Substitutions in a minibinder against a NifU domain protein

The target is a bacterial NIF system FeS cluster assembly NifU N-terminal domain-containing protein.

Target sequence: MYQQLIIDHNQNPRNFHEITDASHHADGQNPLCGDELSVFINEKDGVIIDIAFMGTGCAISKASASIMTSTLKGMTVDEAKTLFEKFHILATTGESAEDLGKLAVLGGVHKYPSRVKCATLAWHTFQGAMNNSQGIIKTE

Starting binder: GRPTPSEQAWAMLDAAAQPHERVGRAFHPSTRRLERQMERREARGATAGDRREDRAEARRIRRPRMRHLRVADRANDRILAPLQRFLRAV

Co-folded model of the target and the binder:
Amino acid sequence: MYQQLIIDHNQNPRNFHEITDASHHADGQNPLCGDELSVFINEKDGVIIDIAFMGTGCAISKASASIMTSTLKGMTVDEAKTLFEKFHILATTGESAEDLGKLAVLGGVHKYPSRVKCATLAWHTFQGAMNNSQGIIKTE
Amino acid sequence: GRPTPSEQAWAMLDAAAQPHERVGRAFHPSTRRLERQMERREARGATAGDRREDRAEARRIRRPRMRHLRVADRANDRILAPLQRFLRAV
Repeated sequence: MYQQLIIDHNQNPRNFHEITDASHHADGQNPLCGDELSVFINEKDGVIIDIAFMGTGCAISKASASIMTSTLKGMTVDEAKTLFEKFHILATTGESAEDLGKLAVLGGVHKYPSRVKCATLAWHTFQGAMNNSQGIIKTE
Repeated sequence: GRPTPSEQAWAMLDAAAQPHERVGRAFHPSTRRLERQMERREARGATAGDRREDRAEARRIRRPRMRHLRVADRANDRILAPLQRFLRAV
């Protein structure tokens, strides 16, 4: 059931494109995992109007990015940061929260330490994009 | 005991990610070495020639890495097909 959602988002990723003239952008790489992705954000007055990603990598990393972009669109940046904190707890401990929605399907990664990096890469890249970070965001 | 369907599905998702991880581990030493060289050169005022050399070396590392990542993409797809069939059967 929930793993089928991961397969769906890997095979049919949402928001899988660049945004021309994005207000924020970052590239992220998981150096020991081999996953690479870019996040593009149109933000205005603290609201994420549009968000997209491009990349290559395992099914977990692509599904995580696809679900993240679908969830964050329309949120405030502050809400997105709070949600990332909850997602990080899910990915590292398996403890879920009610407002994670479809992100909760990724909770099983907590049993696979290397896959936690796959699941969180998109979120660290999002954070780097919002901070206007230069260079490649690495998940260590 | 037998793994649950969910446990088996997660084991297969983990297995599908291992080809990319193997590529990352294989290219990590050369990537890290180049990163350290670039940091050292920037700290002492990297020249335009230094930057051209570093970009050329980055391409020499990146080209074979991308070839291997495309193979890893295919390996991921091969594992996901039976996972999808498994999930439909349970």

All structures and effects described here come from computer predictions of the interface, not from measurements.

Q: What happens when the binder's first helix changes serine 6 to aspartate and glutamate 21 to arginine?

A: The design is predicted to bind better and becomes the baseline. Ser6 hydrogen-bonds to target Gln3, while Asp6 also packs against and hydrogen-bonds to target Tyr2, which gains a hydrogen bond from binder Trp10 too. Arg21 keeps the backbone hydrogen bond to target Cys33 but loses glutamate's hydrogen bond to target Ser114 and salt bridge to target Arg115. The Tyr2 contacts may help, but neither substitution can be credited alone.

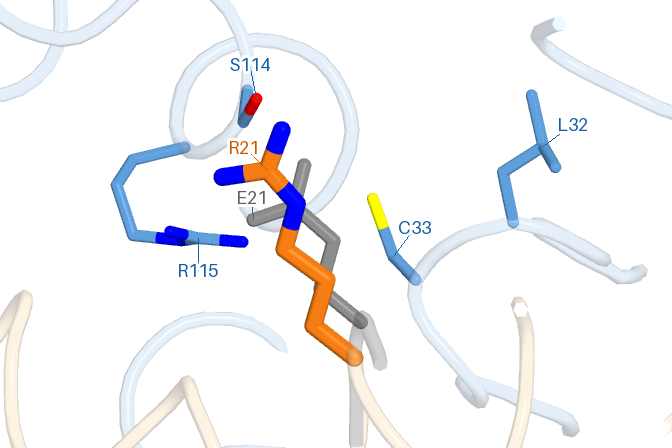
Glutamate 21 to arginine, with the old side chain gray, the new one orange, and target Leu32, Cys33, Ser114 and Arg115 blue. These views use one predicted model apiece and draw its polar contacts as dashes; the text counts only contacts that most of the models share.

Q: What about leucine 13 to valine, in the same helix?

A: It underperforms in silico, so leucine stays. Leu13 rests against target Ile6, whereas Val13 meets target Ile60 instead, and binder Trp10 loses its hydrogen bond to target Tyr2. The shorter, beta-branched valine probably fits this hydrophobic patch less well.

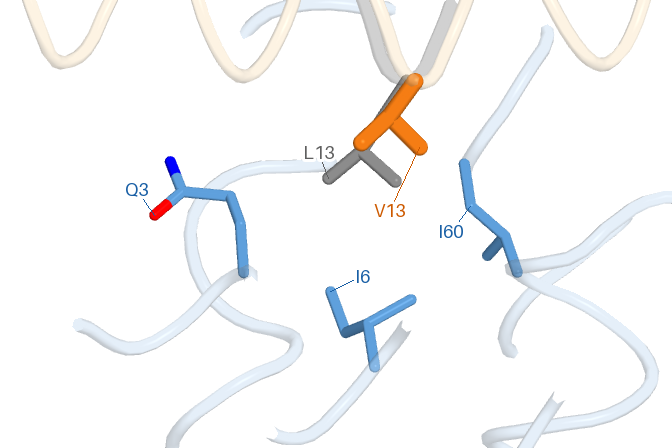
Leucine 13 to valine, with target Gln3, Ile6 and Ile60.

Q: How does asparagine 76 to glutamine, in the second helix, fare?

A: Predicted binding improves, making this the new baseline. Both amides hydrogen-bond to the backbone of target Ala59, and the longer glutamine also packs against target Cys58 and Ala59. Some packing is lost elsewhere, including binder Leu69 against target Thr56. A side chain with more hydrocarbon may suit this spot, though the contacts do not establish the cause.

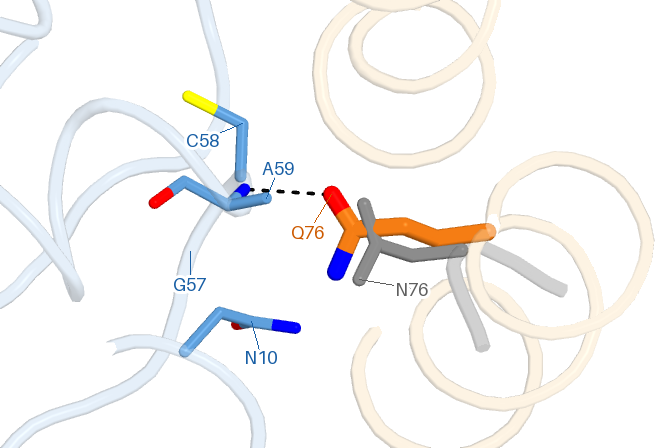
Asparagine 76 to glutamine, with target Asn10, Gly57, Cys58 and Ala59.

Q: What follows from arginine 65 to leucine with valine 90 to glutamate?

A: Predicted binding is about the same, and neither is kept. In the second helix, Arg65 forms a salt bridge with target Glu36, which the uncharged leucine only grazes. At the binder's tail, Glu90 lies against target Met1 as valine does. The salt bridge appears dispensable.

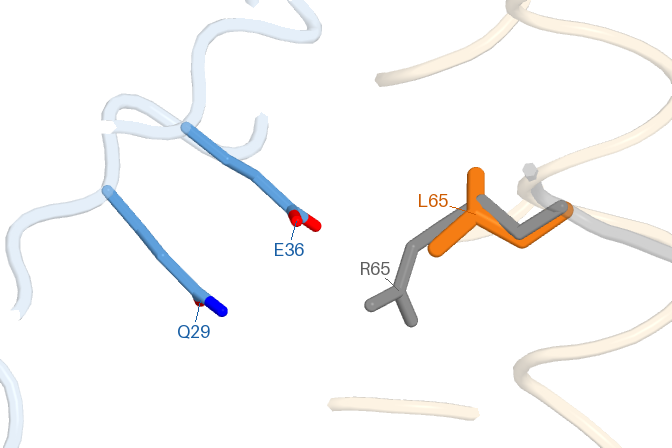
Arginine 65 to leucine, with target Gln29 and Glu36.

Q: And arginine 62 to histidine, about a turn earlier?

A: The design performs like the baseline in silico and is set aside. Arg62 only brushes target Glu36, and the shorter histidine makes no lasting contact, so there seems little to lose.

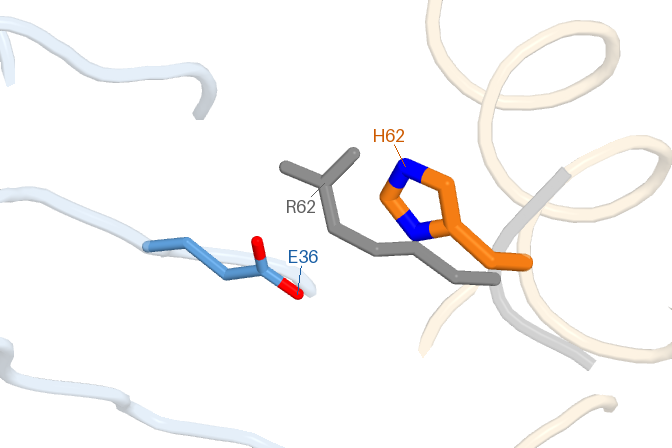
Arginine 62 to histidine, with target Glu36.

Q: What does arginine 88 to glutamine do at the end of the second helix?

A: Predicted binding holds level, and Arg88 stays. Neither side chain engages the target consistently. Neighboring binder Leu87 gains a backbone hydrogen bond with target Met1, without evident benefit.

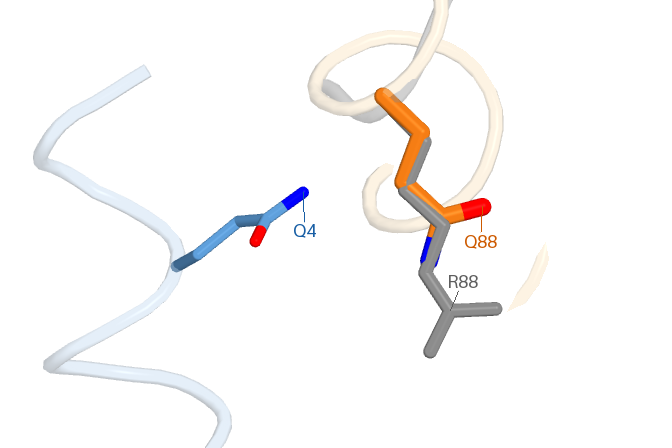
Arginine 88 to glutamine, with target Gln4.

Q: What comes of aspartate 6 to histidine with arginine 21 to glutamate?

A: The pair matches the baseline in silico and is not adopted. His6 keeps the hydrogen bond to target Gln3 but loses aspartate's contacts with target Tyr2. Glu21 recovers its bonds to target Ser114 and Arg115. These shifts may cancel, or both may matter little.

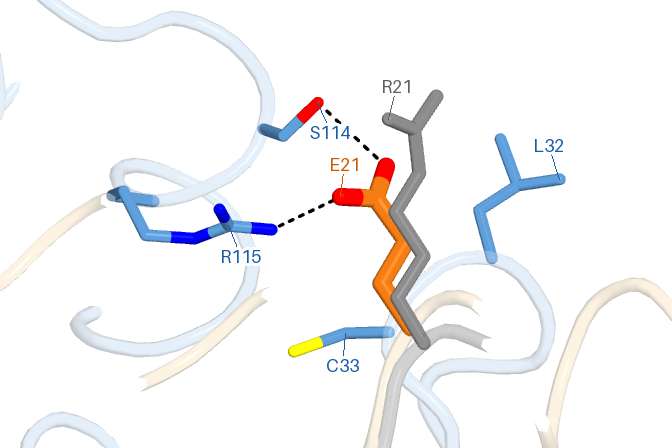
Arginine 21 to glutamate, with target Leu32, Cys33, Ser114 and Arg115.

Q: How about glutamate 35 to aspartate with arginine 65 to lysine?

A: The design is predicted to bind about as well, and the baseline stands. Both substitutions preserve charge. Asp35, in the first helix, retains the salt bridge to target Lys138, and Lys65 retains the one to target Glu36. These pairings seem to tolerate shorter side chains.

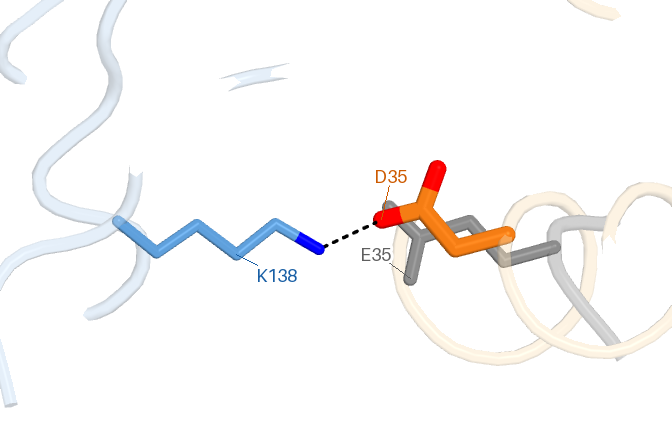
Glutamate 35 to aspartate, with target Lys138.

Q: What is the effect of histidine 28 to tyrosine, in the first helix?

A: There is no clear change in silico, so histidine remains. His28 leans on target Leu32, and the larger tyrosine ring covers target Pro31 as well. Aromatic rings often pack well against proline, but here the added contact brings no apparent gain.

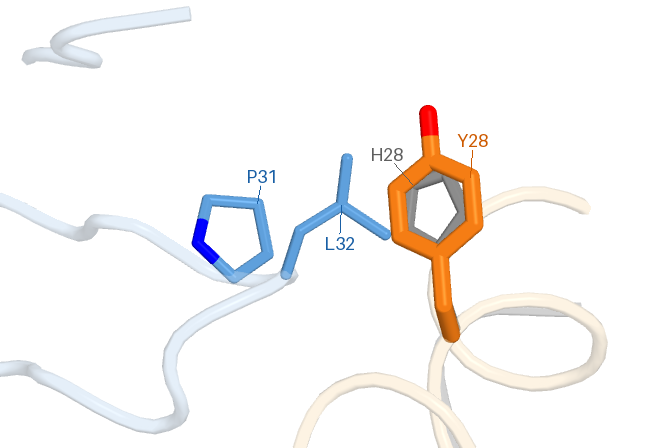
Histidine 28 to tyrosine, with target Pro31 and Leu32.

Q: What happens with glutamine 18 to methionine and leucine 69 to isoleucine?

A: The design is predicted to bind far worse and is dropped. In the first helix, Met18 only skims target Arg115, as glutamine does. In the second, Leu69 sits against target Gly34, but the binder shifts position and Ile69 meets target Phe16, Met54, Gly55 and Thr56. Binder Asp6 and Trp10 lose their hydrogen bonds to target Tyr2. Isoleucine's branching near the backbone may disturb the fit, although this step cannot separate the substitutions.

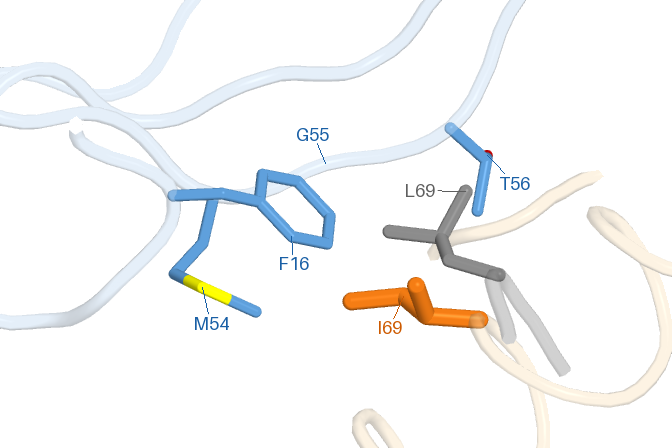
Leucine 69 to isoleucine, with the old binder laid onto the new pose, and target Phe16, Met54, Gly55 and Thr56.

Q: How do arginine 65 to methionine and glutamine 76 to isoleucine fare together?

A: They draw level with the baseline in silico and are not kept. Met65 gives up the salt bridge to target Glu36. Ile76 loses glutamine's contacts with target Cys58 and Ala59 and only grazes target Asn10. Binder Leu69 and Asp73 pick up contacts with target Thr56, which may compensate.

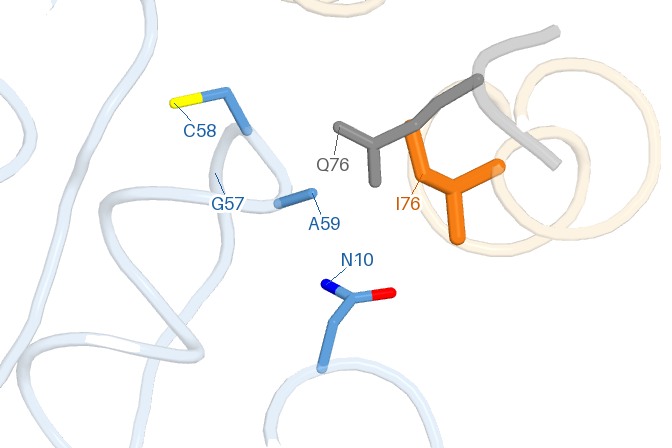
Glutamine 76 to isoleucine, with target Asn10, Gly57, Cys58 and Ala59.

Q: What does arginine 21 to glutamate do alone?

A: Predicted binding is essentially unchanged, and arginine stays. Glutamate adds a hydrogen bond to target Ser114 and a salt bridge to target Arg115, while both residues pack against target Cys33 and hydrogen-bond to its backbone. The cost of taking a charge out of water may offset the new bonds. Arginine is therefore unlikely to explain the first step's gain by itself.

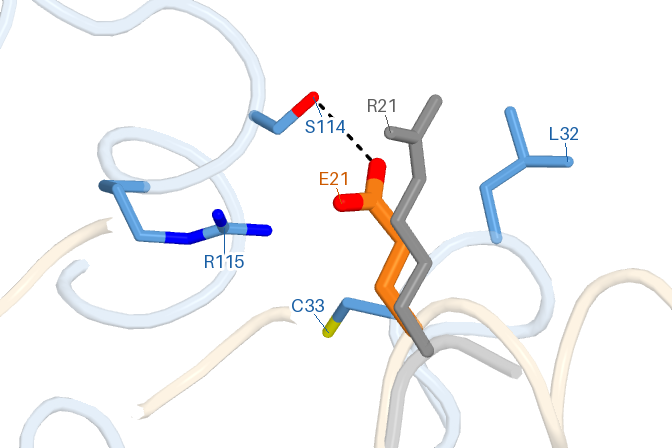
Arginine 21 to glutamate, with target Leu32, Cys33, Ser114 and Arg115.

Q: And alanine 11 to glycine, in the first helix?

A: It performs comparably in silico, and alanine is retained. The hydrogen bond to target Tyr112 comes from the binder's backbone, so it survives removal of the methyl group.

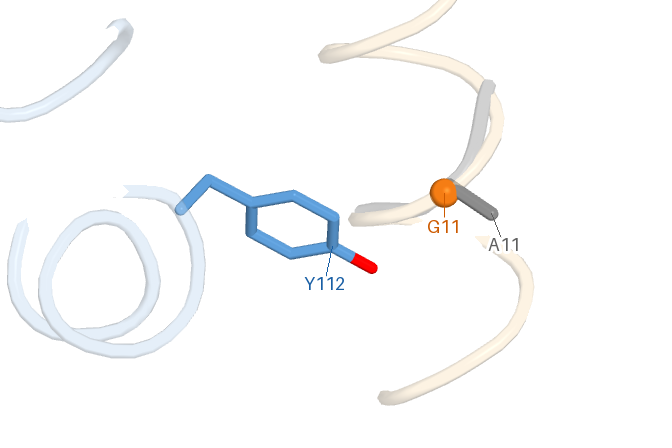
Alanine 11 to glycine, with target Tyr112.

Q: What about arginine 65 to methionine by itself?

A: The design is predicted to bind neither better nor worse, leaving the baseline in place. Methionine makes only glancing contact with target Glu36. With no second substitution to mask an effect, this is stronger evidence that arginine's salt bridge contributes little.

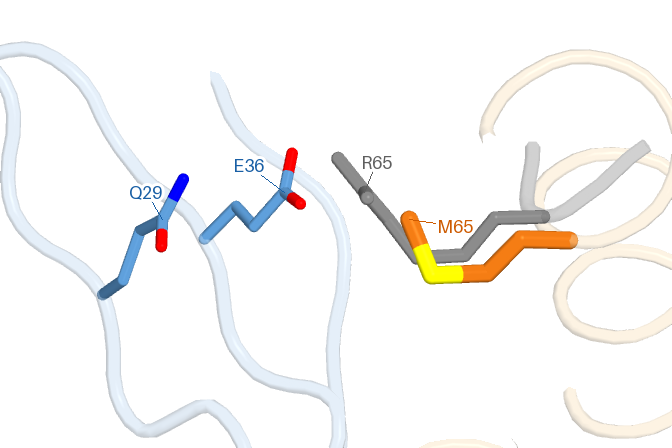
Arginine 65 to methionine, with target Gln29 and Glu36.

Q: What follows from arginine 21 to glutamate with arginine 65 to lysine?

A: The result is similar in silico, and neither is carried forward. Glu21 again reaches target Ser114 and Arg115, and Lys65 takes over the pairing with target Glu36. Having both salt bridges offers no evident advantage.

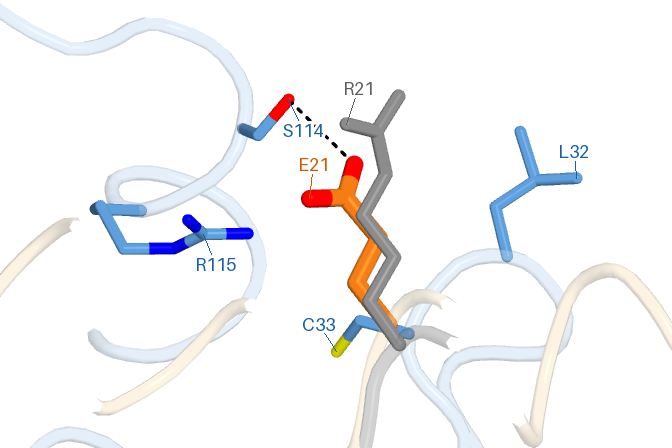
Arginine 21 to glutamate, with target Leu32, Cys33, Ser114 and Arg115.

Q: What happens with aspartate 6 to serine and arginine 21 to glutamate?

A: Predicted binding stays about even, and the baseline holds. Ser6 bonds to target Gln3 but leaves target Tyr2. Glu21 regains target Ser114 and Arg115 while losing the backbone bond to target Cys33, and binder Glu7 pairs with target Lys111. This undoes the first step, so that gain is not evident with Gln76 present. The contacts do not settle why.

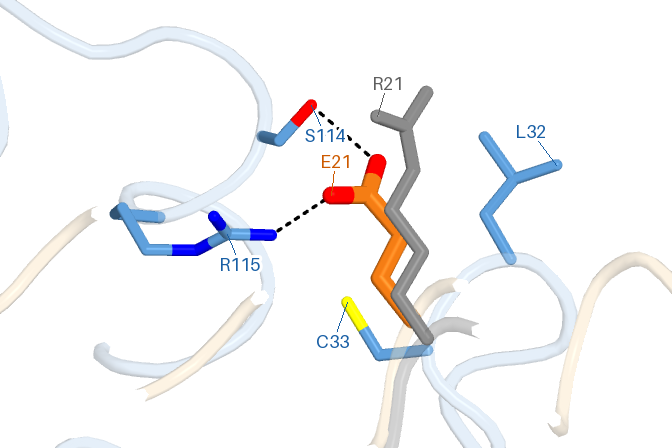
Arginine 21 to glutamate, with target Leu32, Cys33, Ser114 and Arg115.

Q: How does glutamine 76 to isoleucine fare alone?

A: It keeps pace with the baseline in silico but does not replace it. Isoleucine cannot make glutamine's hydrogen bond to the backbone of target Ala59, and merely brushes that residue and target Asn10. Binder His20 gains packing against target Gly34, and binder Leu69 and Asp73 again engage target Thr56. Glutamine's particular contacts thus appear replaceable.

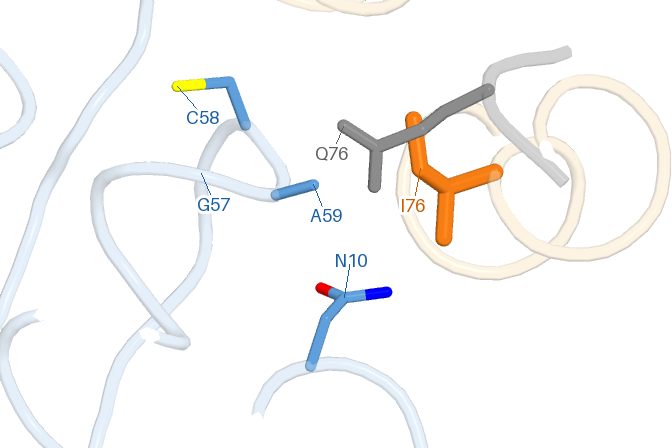
Glutamine 76 to isoleucine, with target Asn10, Gly57, Cys58 and Ala59.

Q: What comes of tryptophan 10 to glutamate with leucine 80 to serine?

A: The design underperforms by a wide margin in silico and is discarded. Trp10, in the first helix, nestles among target Ile6, Leu106, Gly108, Val109 and Tyr112 and hydrogen-bonds to target Tyr2. Glu10 trades all this for a salt bridge to target Arg115, and the binder shifts. In the second helix, Ser80 loses leucine's light contact with target Ile7, Asn10 and Ala59. Removing the large ring from its hydrophobic pocket is the likelier cause, though neither substitution is tested alone.

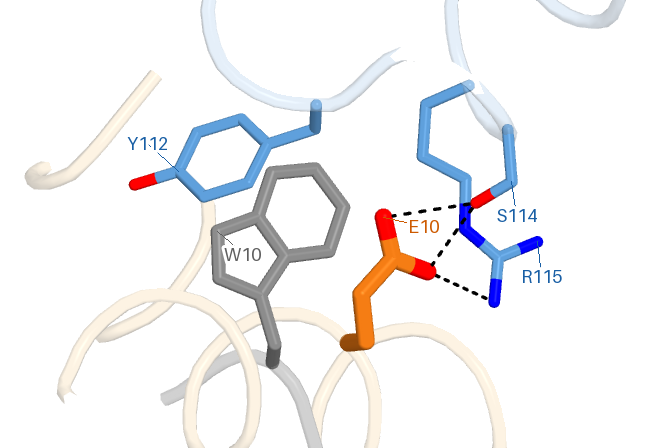
Tryptophan 10 to glutamate, with the old binder laid onto the new pose, and target Tyr112, Ser114 and Arg115.

Q: Which design is best overall?

A: The baseline from the third step, which carries serine 6 to aspartate, glutamate 21 to arginine and asparagine 76 to glutamine. It is predicted to bind better than the starting design, with a confidently modelled interface.

Final binder: GRPTPDEQAWAMLDAAAQPHRRVGRAFHPSTRRLERQMERREARGATAGDRREDRAEARRIRRPRMRHLRVADRAQDRILAPLQRFLRAV

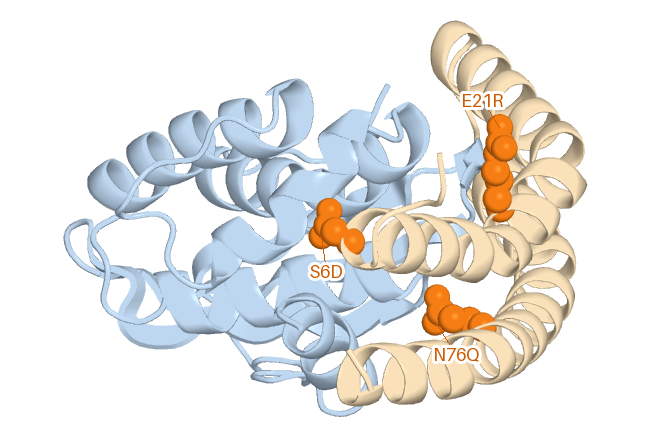
The final complex, with the target pale blue, the binder pale orange and side chains that differ from the start as orange spheres.

Q: What does this target want from a binder?

A: The predictions favor hydrophobic packing from the binder's first helix: a large aromatic at position 10 in the pocket around target Leu106, Val109 and Tyr112, and leucine at 13 against target Ile6. In the second helix, they favor glutamine or isoleucine over asparagine at 76 and, less certainly, leucine at 69 against target Gly34. Binder Asp14 pairs with target Arg115, and binder Leu83 and Leu87 cover the target's N-terminal end, but none of these is varied.

Binder positions 6, 11, 21, 28, 35, 62, 65, 88 and 90 accept the alternatives tried, and salt bridges at 21 and 65 bring no clear predicted benefit. The predictions argue against valine at 13 and, most strongly, against the two combinations that shift the binder: Met18 with Ile69, and Glu10 with Ser80.